# Designing a minibinder for a bacterial thioredoxin-dependent peroxiredoxin

Target: MLKEGDIMPEFSLVGDDGNKYTNEDMKGKKTVIYFYPRSNTPGCTKEAQSFQRVYELLLENGINVFGISPDKSATQLKFKEKYELPFTLLSDVDKSIADKFGAYGEKKLYGKVSMGIIRSTFVFDENGVVIKVYPKVKTAEHGEEIAKFFGLMD

Starting binder: GLEELTEYVLENYDDPEFNLIDYIMDWFVDMWLLEYGELPSEEEGKKELDKLIEKVKKIIEEYKAQ

A model of the two together, with the target as the first chain:
Amino acid sequence: MLKEGDIMPEFSLVGDDGNKYTNEDMKGKKTVIYFYPRSNTPGCTKEAQSFQRVYELLLENGINVFGISPDKSATQLKFKEKYELPFTLLSDVDKSIADKFGAYGEKKLYGKVSMGIIRSTFVFDENGVVIKVYPKVKTAEHGEEIAKFFGLMD
Amino acid sequence: GLEELTEYVLENYDDPEFNLIDYIMDWFVDMWLLEYGELPSEEEGKKELDKLIEKVKKIIEEYKAQ
């Protein structure tokens, strides 16, 4: 998994709006990138809604938010529209970008083994340098946790 | 809840790129952590997950029979 001081991996992903987003596009602002396993599960929904609650505050303070999952762009758009999410969702269909971040790994649960997205969050400065990593996320108030990290909430 | 799980699964079960078991596992984990703050024991979790999988499969079968 990426660590503080690491550089944002190179990527080019399609967003929910059909546009391409690259690591270079994110320079100039602080960036929060969070990985979620898939749209429309209770945790992923609560996590997205937590960022929704703080997104204006973050954006006003030079901090953008992107969510990344293996969902196709059309599925991301449906998820975004259903919950009126104000930030961009990026599609990592082959999970290669999650793997570069170290947000992809083996899950062993109740006699079942699968490979999957590790729910995690990475915070980058304006130069694309990692300044904070959340390798394990509690979903319901994660957006507020991020706002608190930036000193924007008590 | 189960209603939202059912709705999503019925919208997607016939998509060749939709993995039903993987979705149910992710949903199960999310619900358990949101409701209880922790995952169930290995024995209880296996029992409850298998029960949920069976229930969802029956719902799909009933839907297809309409």

Nothing here is measured: every structure and outcome is a prediction.

## 1. Y8→P + L39→Q

How do these mutations compare with the starting binder, the first reference?

Result: The variant comes out behind in the prediction. Binder Y8 rests against target N40, and binder L39 grazes target L109 and Y110; after mutation, the binder cannot be placed reliably. Proline may disrupt the first helix, but neither change is tested alone.

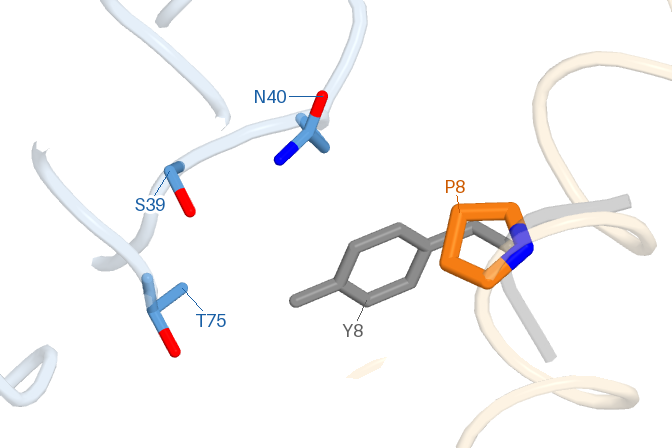
Y8→P overlaid on the earlier pose near target S39, N40 and T75, with the old side chain gray, the new orange and target residues blue. Here and below, any dashes link polar atoms that lie close in one sampled model; the description keeps to bonds found in a majority of the models.

## 2. L34→T

What does a small polar residue do in the second helix?

Result: The prediction is essentially unchanged, and the reference stays. Threonine lies against target P42 and K46 as leucine does, so leucine's extra bulk seems dispensable.

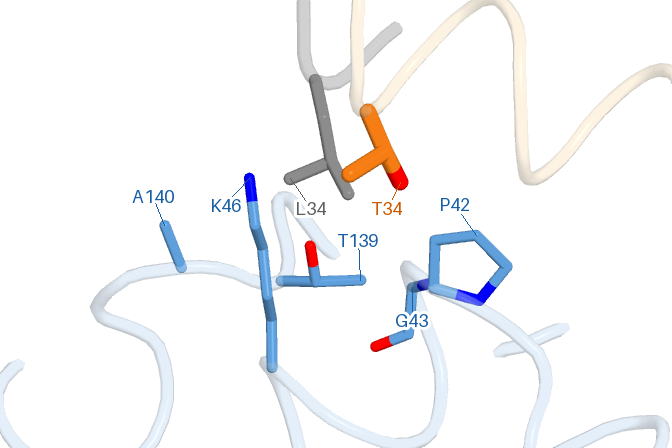
L34→T beside target P42, G43 and K46.

## 3. Y8→F + P40→S + K46→R

How do these three mutations fare?

Result: The calculation strongly disfavors them and finds no dependable pose. In the reference, binder Y8 meets target N40, while binder P40 packs against target Y110 and hydrogen-bonds to it through the backbone. Binder K46 only brushes Y110. Serine might loosen the loop at 40, though its share is unknown.

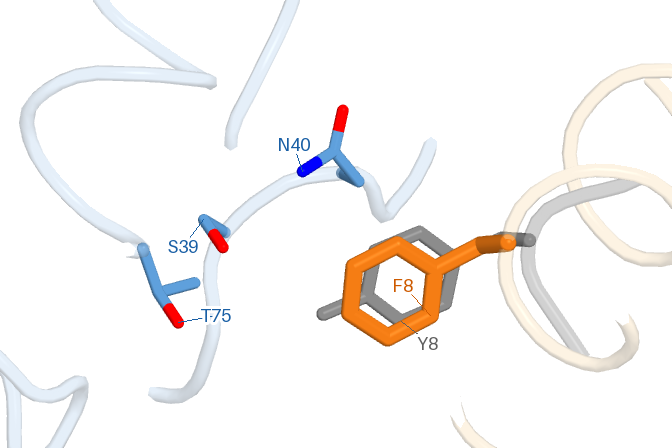
Y8→F near target S39, N40 and T75.

## 4. L5→F + L34→I

What follows from two hydrophobic swaps?

Result: The pair comes out ahead in the prediction and becomes the reference. Neither residue at binder position 5 steadily touches the target, and I34 keeps leucine's partners, target P42 and K46. Binder M25 gains contact with target K108, but the contacts do not show which mutation helps.

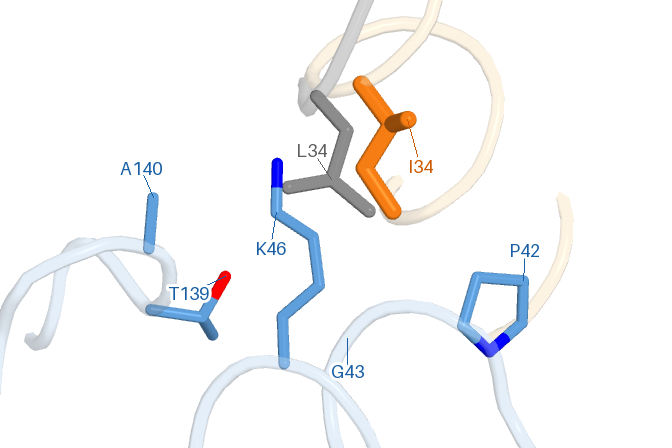
L34→I beside target P42, G43 and K46.

## 5. W27→F + I34→K + G45→V

What happens with a smaller ring, an added charge and a replaced glycine?

Result: This variant falls far behind in the prediction, with no trustworthy placement. Binder W27 and I34 both cover target P42 in the reference, and binder G45 skims target Y110. Lysine near target K46 could be repelled, or valine could be too bulky; the effects cannot be separated.

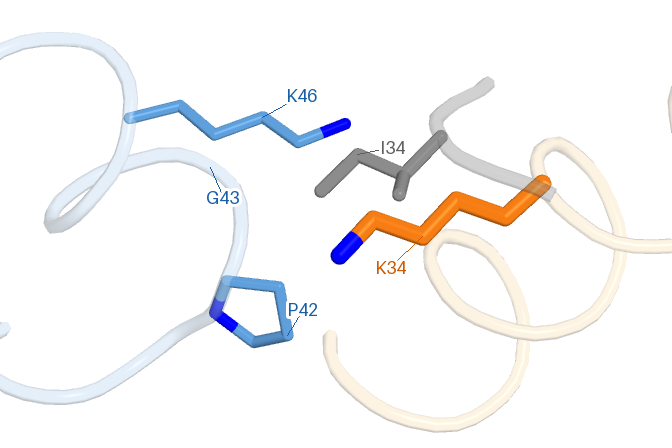
I34→K near target P42, G43 and K46.

## 6. D26→E + F28→M + D50→A

How does the calculation treat this trio?

Result: It is heavily disfavored. Binder E26 keeps the salt bridge to target K107 and adds one to R119, while binder M28 retains contact with target Y110. Binder A50 loses the salt bridge to target K112. That loss, or losing the aromatic ring at 28, may outweigh the gain.

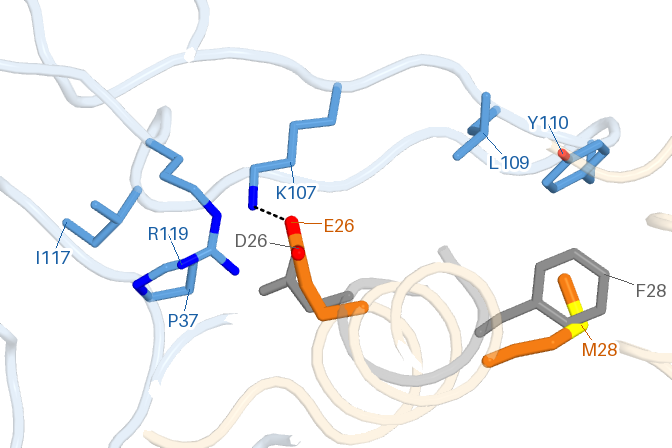
D26→E + F28→M among target P37, K107, L109, Y110 and R119.

## 7. M25→R + K46→E

What comes of adding one charge and reversing another?

Result: The prediction comes out about level, so neither is kept. Binder M25 lies along target K107, K108, L109, K112 and S114. Arginine adds hydrogen bonds to that stretch's backbone and S114, but brings positive charge near K107, perhaps offsetting them. Binder E46 packs against target Y110 and G111.

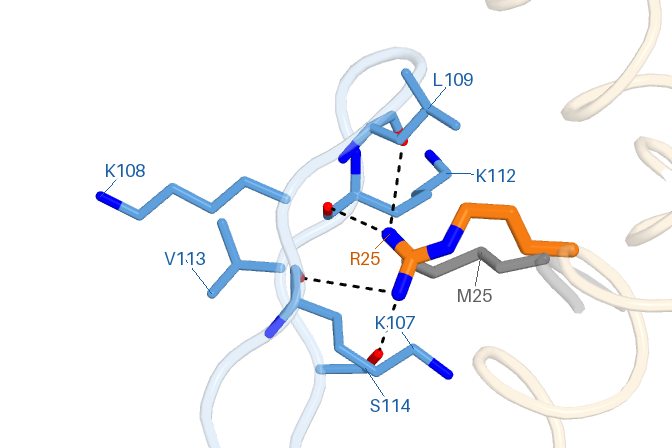
M25→R against target K107, L109, K112 and S114.

## 8. I21→L

Does the branching of this second-helix side chain matter?

Result: Leucine is favored by the calculation and joins the reference. Isoleucine has no steady target contact, whereas leucine just reaches target V113. So light a touch explains little; leucine's greater helix preference may contribute.

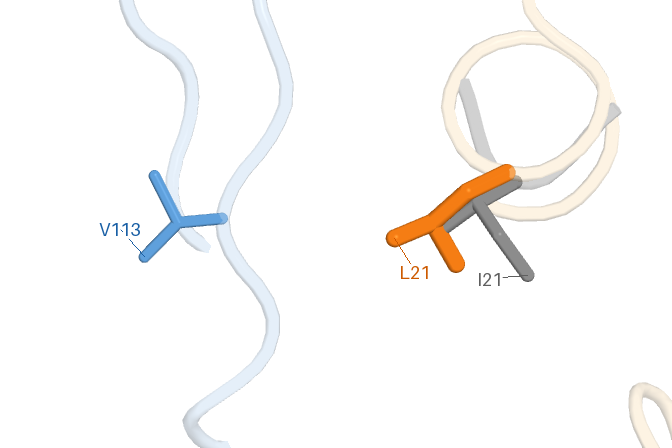
I21→L near target V113.

## 9. E42→Y

What does an aromatic ring do in the third helix?

Result: The calculation has no real preference, and E42 stays. Tyrosine settles against target Y110, which glutamate only grazes, but the extra contact brings no predicted benefit.

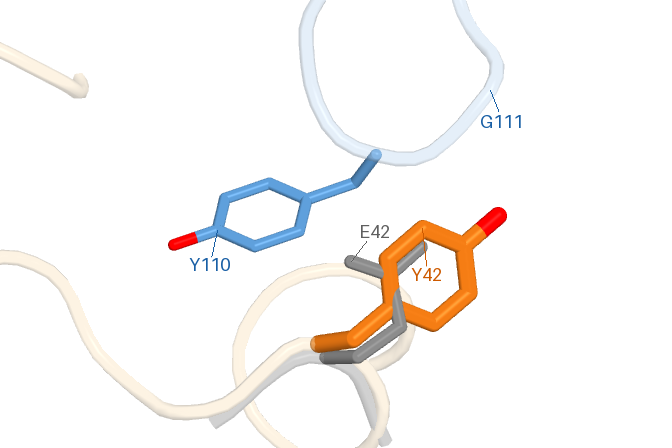
E42→Y beside target Y110 and G111.

## 10. M25→K + K58→R

How do these two basic residues fare?

Result: They come out far behind in the prediction. Binder K25 trades some of methionine's packing for hydrogen bonds to target S114 and the K112 backbone. Binder position 58 stays off the interface. Binder Y8 loses target R38, and binder N19 loses its bond to the target M115 backbone. The cause of so large a drop is unclear.

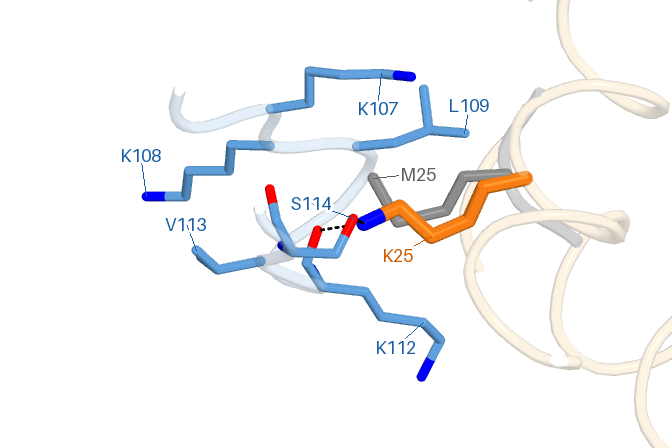
M25→K along target K107, L109, K112 and S114.

## 11. L21→F

What happens when position 21 grows?

Result: Phenylalanine is disfavored by the calculation. It reaches target K112, V113 and S114, well beyond leucine's light touch. However, binder M25 loses target K108 and K112, and binder L49 loses target Y110, suggesting that the ring displaces its neighbors.

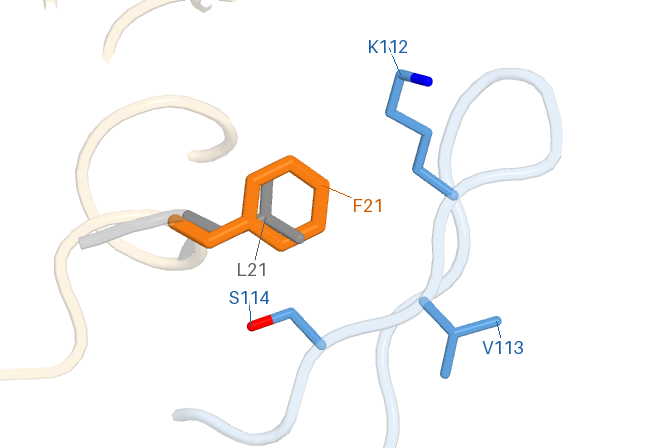
L21→F against target K112, V113 and S114.

## 12. E4→Q + D30→Y

What is the effect of replacing two acids?

Result: The variant comes out behind in the prediction. Binder Q4 touches target N40 but gives up the salt bridge to K82. Binder Y30 packs against target G43, R119 and T139 and hydrogen-bonds to R119, but loses aspartate's salt bridge there and its bonds to T41 and the G43 backbone. A compact carboxylate probably suits this polar site better, though either mutation could be responsible.

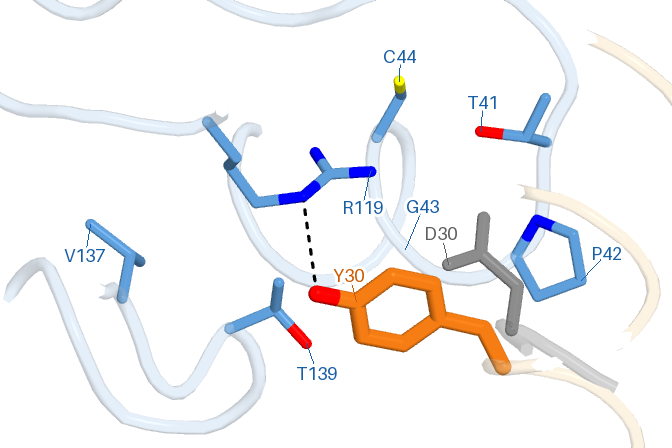
D30→Y among target T41, P42, G43, R119 and T139.

## 13. M25→K + D26→V + K46→A

How does lysine at 25 fare with different companions?

Result: The calculation favors this combination, which becomes the reference. Replacing methionine's broad packing, binder K25 hydrogen-bonds to target S114 and the backbone of K107 and K112. Binder V26 gives up the K107 salt bridge, keeps target P37 and adds T41. Binder A46 eases away from target Y110. Elsewhere, binder Y8 and E17 gain hydrogen bonds to target R38, and E17 pairs with K95. Against variant 10, this suggests that K25's value depends on context.

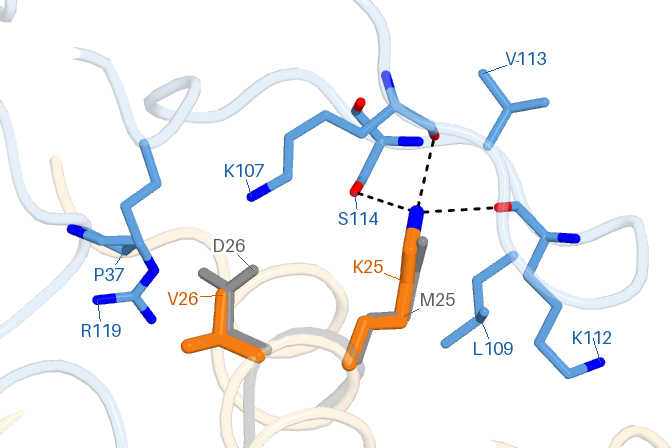
M25→K + D26→V among target P37, K107, L109, K112 and S114.

## 14. K25→E

What does reversing this charge do beside the target's lysines?

Result: Glutamate comes out behind in the prediction. It keeps target L109 and S114 but loses both backbone hydrogen bonds, and binder D22 loses packing on target K107 and its bond to S114. Backbone carbonyls need a donor, which likely makes lysine a better fit than glutamate despite the positive surroundings.

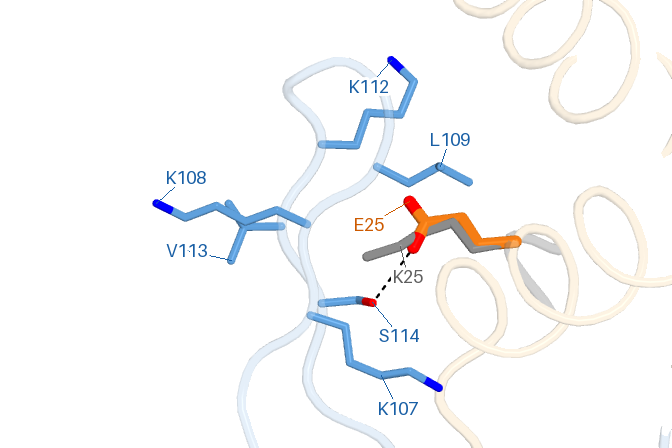
K25→E along target K107, L109, K112 and S114.

## 15. G45→A

What difference does one methyl group make in the third helix?

Result: It is strongly disfavored by the calculation, and the binder's position becomes uncertain. Binder G45 sits just within reach of target Y110. Since variant 5, with valine here, also lacks a reliable pose, there may be no room for a side chain.

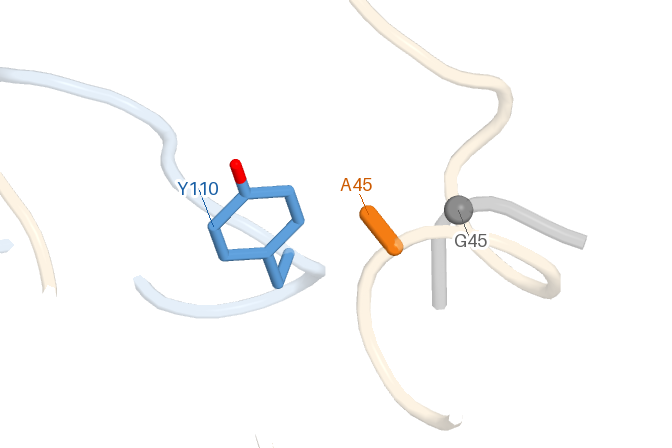
G45→A near target Y110.

## 16. E17→N

Does the charge on this loop residue matter?

Result: The prediction hardly moves, and E17 remains. Asparagine loses the salt bridge to target K95 but keeps the backbone hydrogen bonds to R38 and K95 and the contact with V93. The charge appears optional.

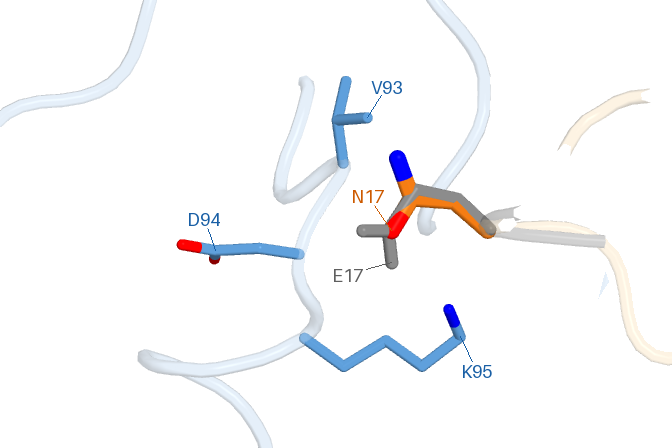
E17→N beside target V93, D94 and K95.

## What the target wants

Variant 13 is the best overall, far ahead of the start in the prediction and with a confidently modelled interface. It carries L5→F + I21→L + M25→K + D26→V + L34→I + K46→A.

Final binder: GLEEFTEYVLENYDDPEFNLLDYIKVWFVDMWLIEYGELPSEEEGAKELDKLIEKVKKIIEEYKAQ

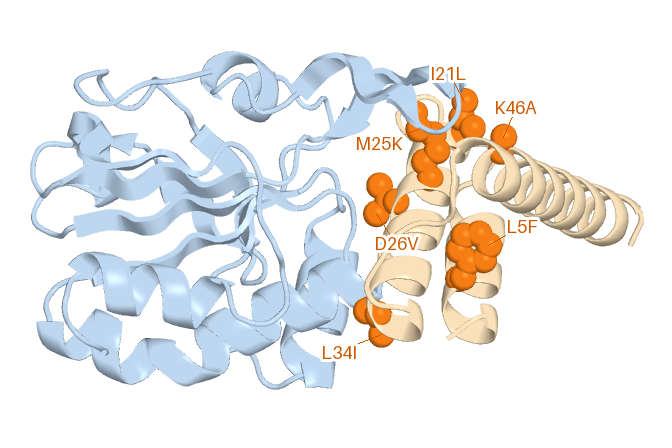
The final complex, with the target pale blue, the binder pale orange and mutated side chains as orange spheres.

The predictions favor a second helix that covers target P42 with hydrophobic W27, M31 and I34, and presents D30 to target T41, G43 and R119. Binder F28, V29, P40 and L49 supply nonpolar surface around target L109 and Y110. Binder Y8 and Y23 meet target R38, while acidic E4, D15, D22 and D50 pair with target K82, K72, K107 and K112, respectively. Many of these roles rest on modelled contacts rather than isolated mutations.

Single mutations give firmer guidance. The calculation prefers leucine at binder position 21, glycine at 45, and lysine over glutamate at 25, in a design that also carries V26 and A46. Positions 17, 34 and 42 tolerate some change. The predictions argue against a side chain at 45, a bulky ring at 21, and choosing an acid merely because target lysines are nearby.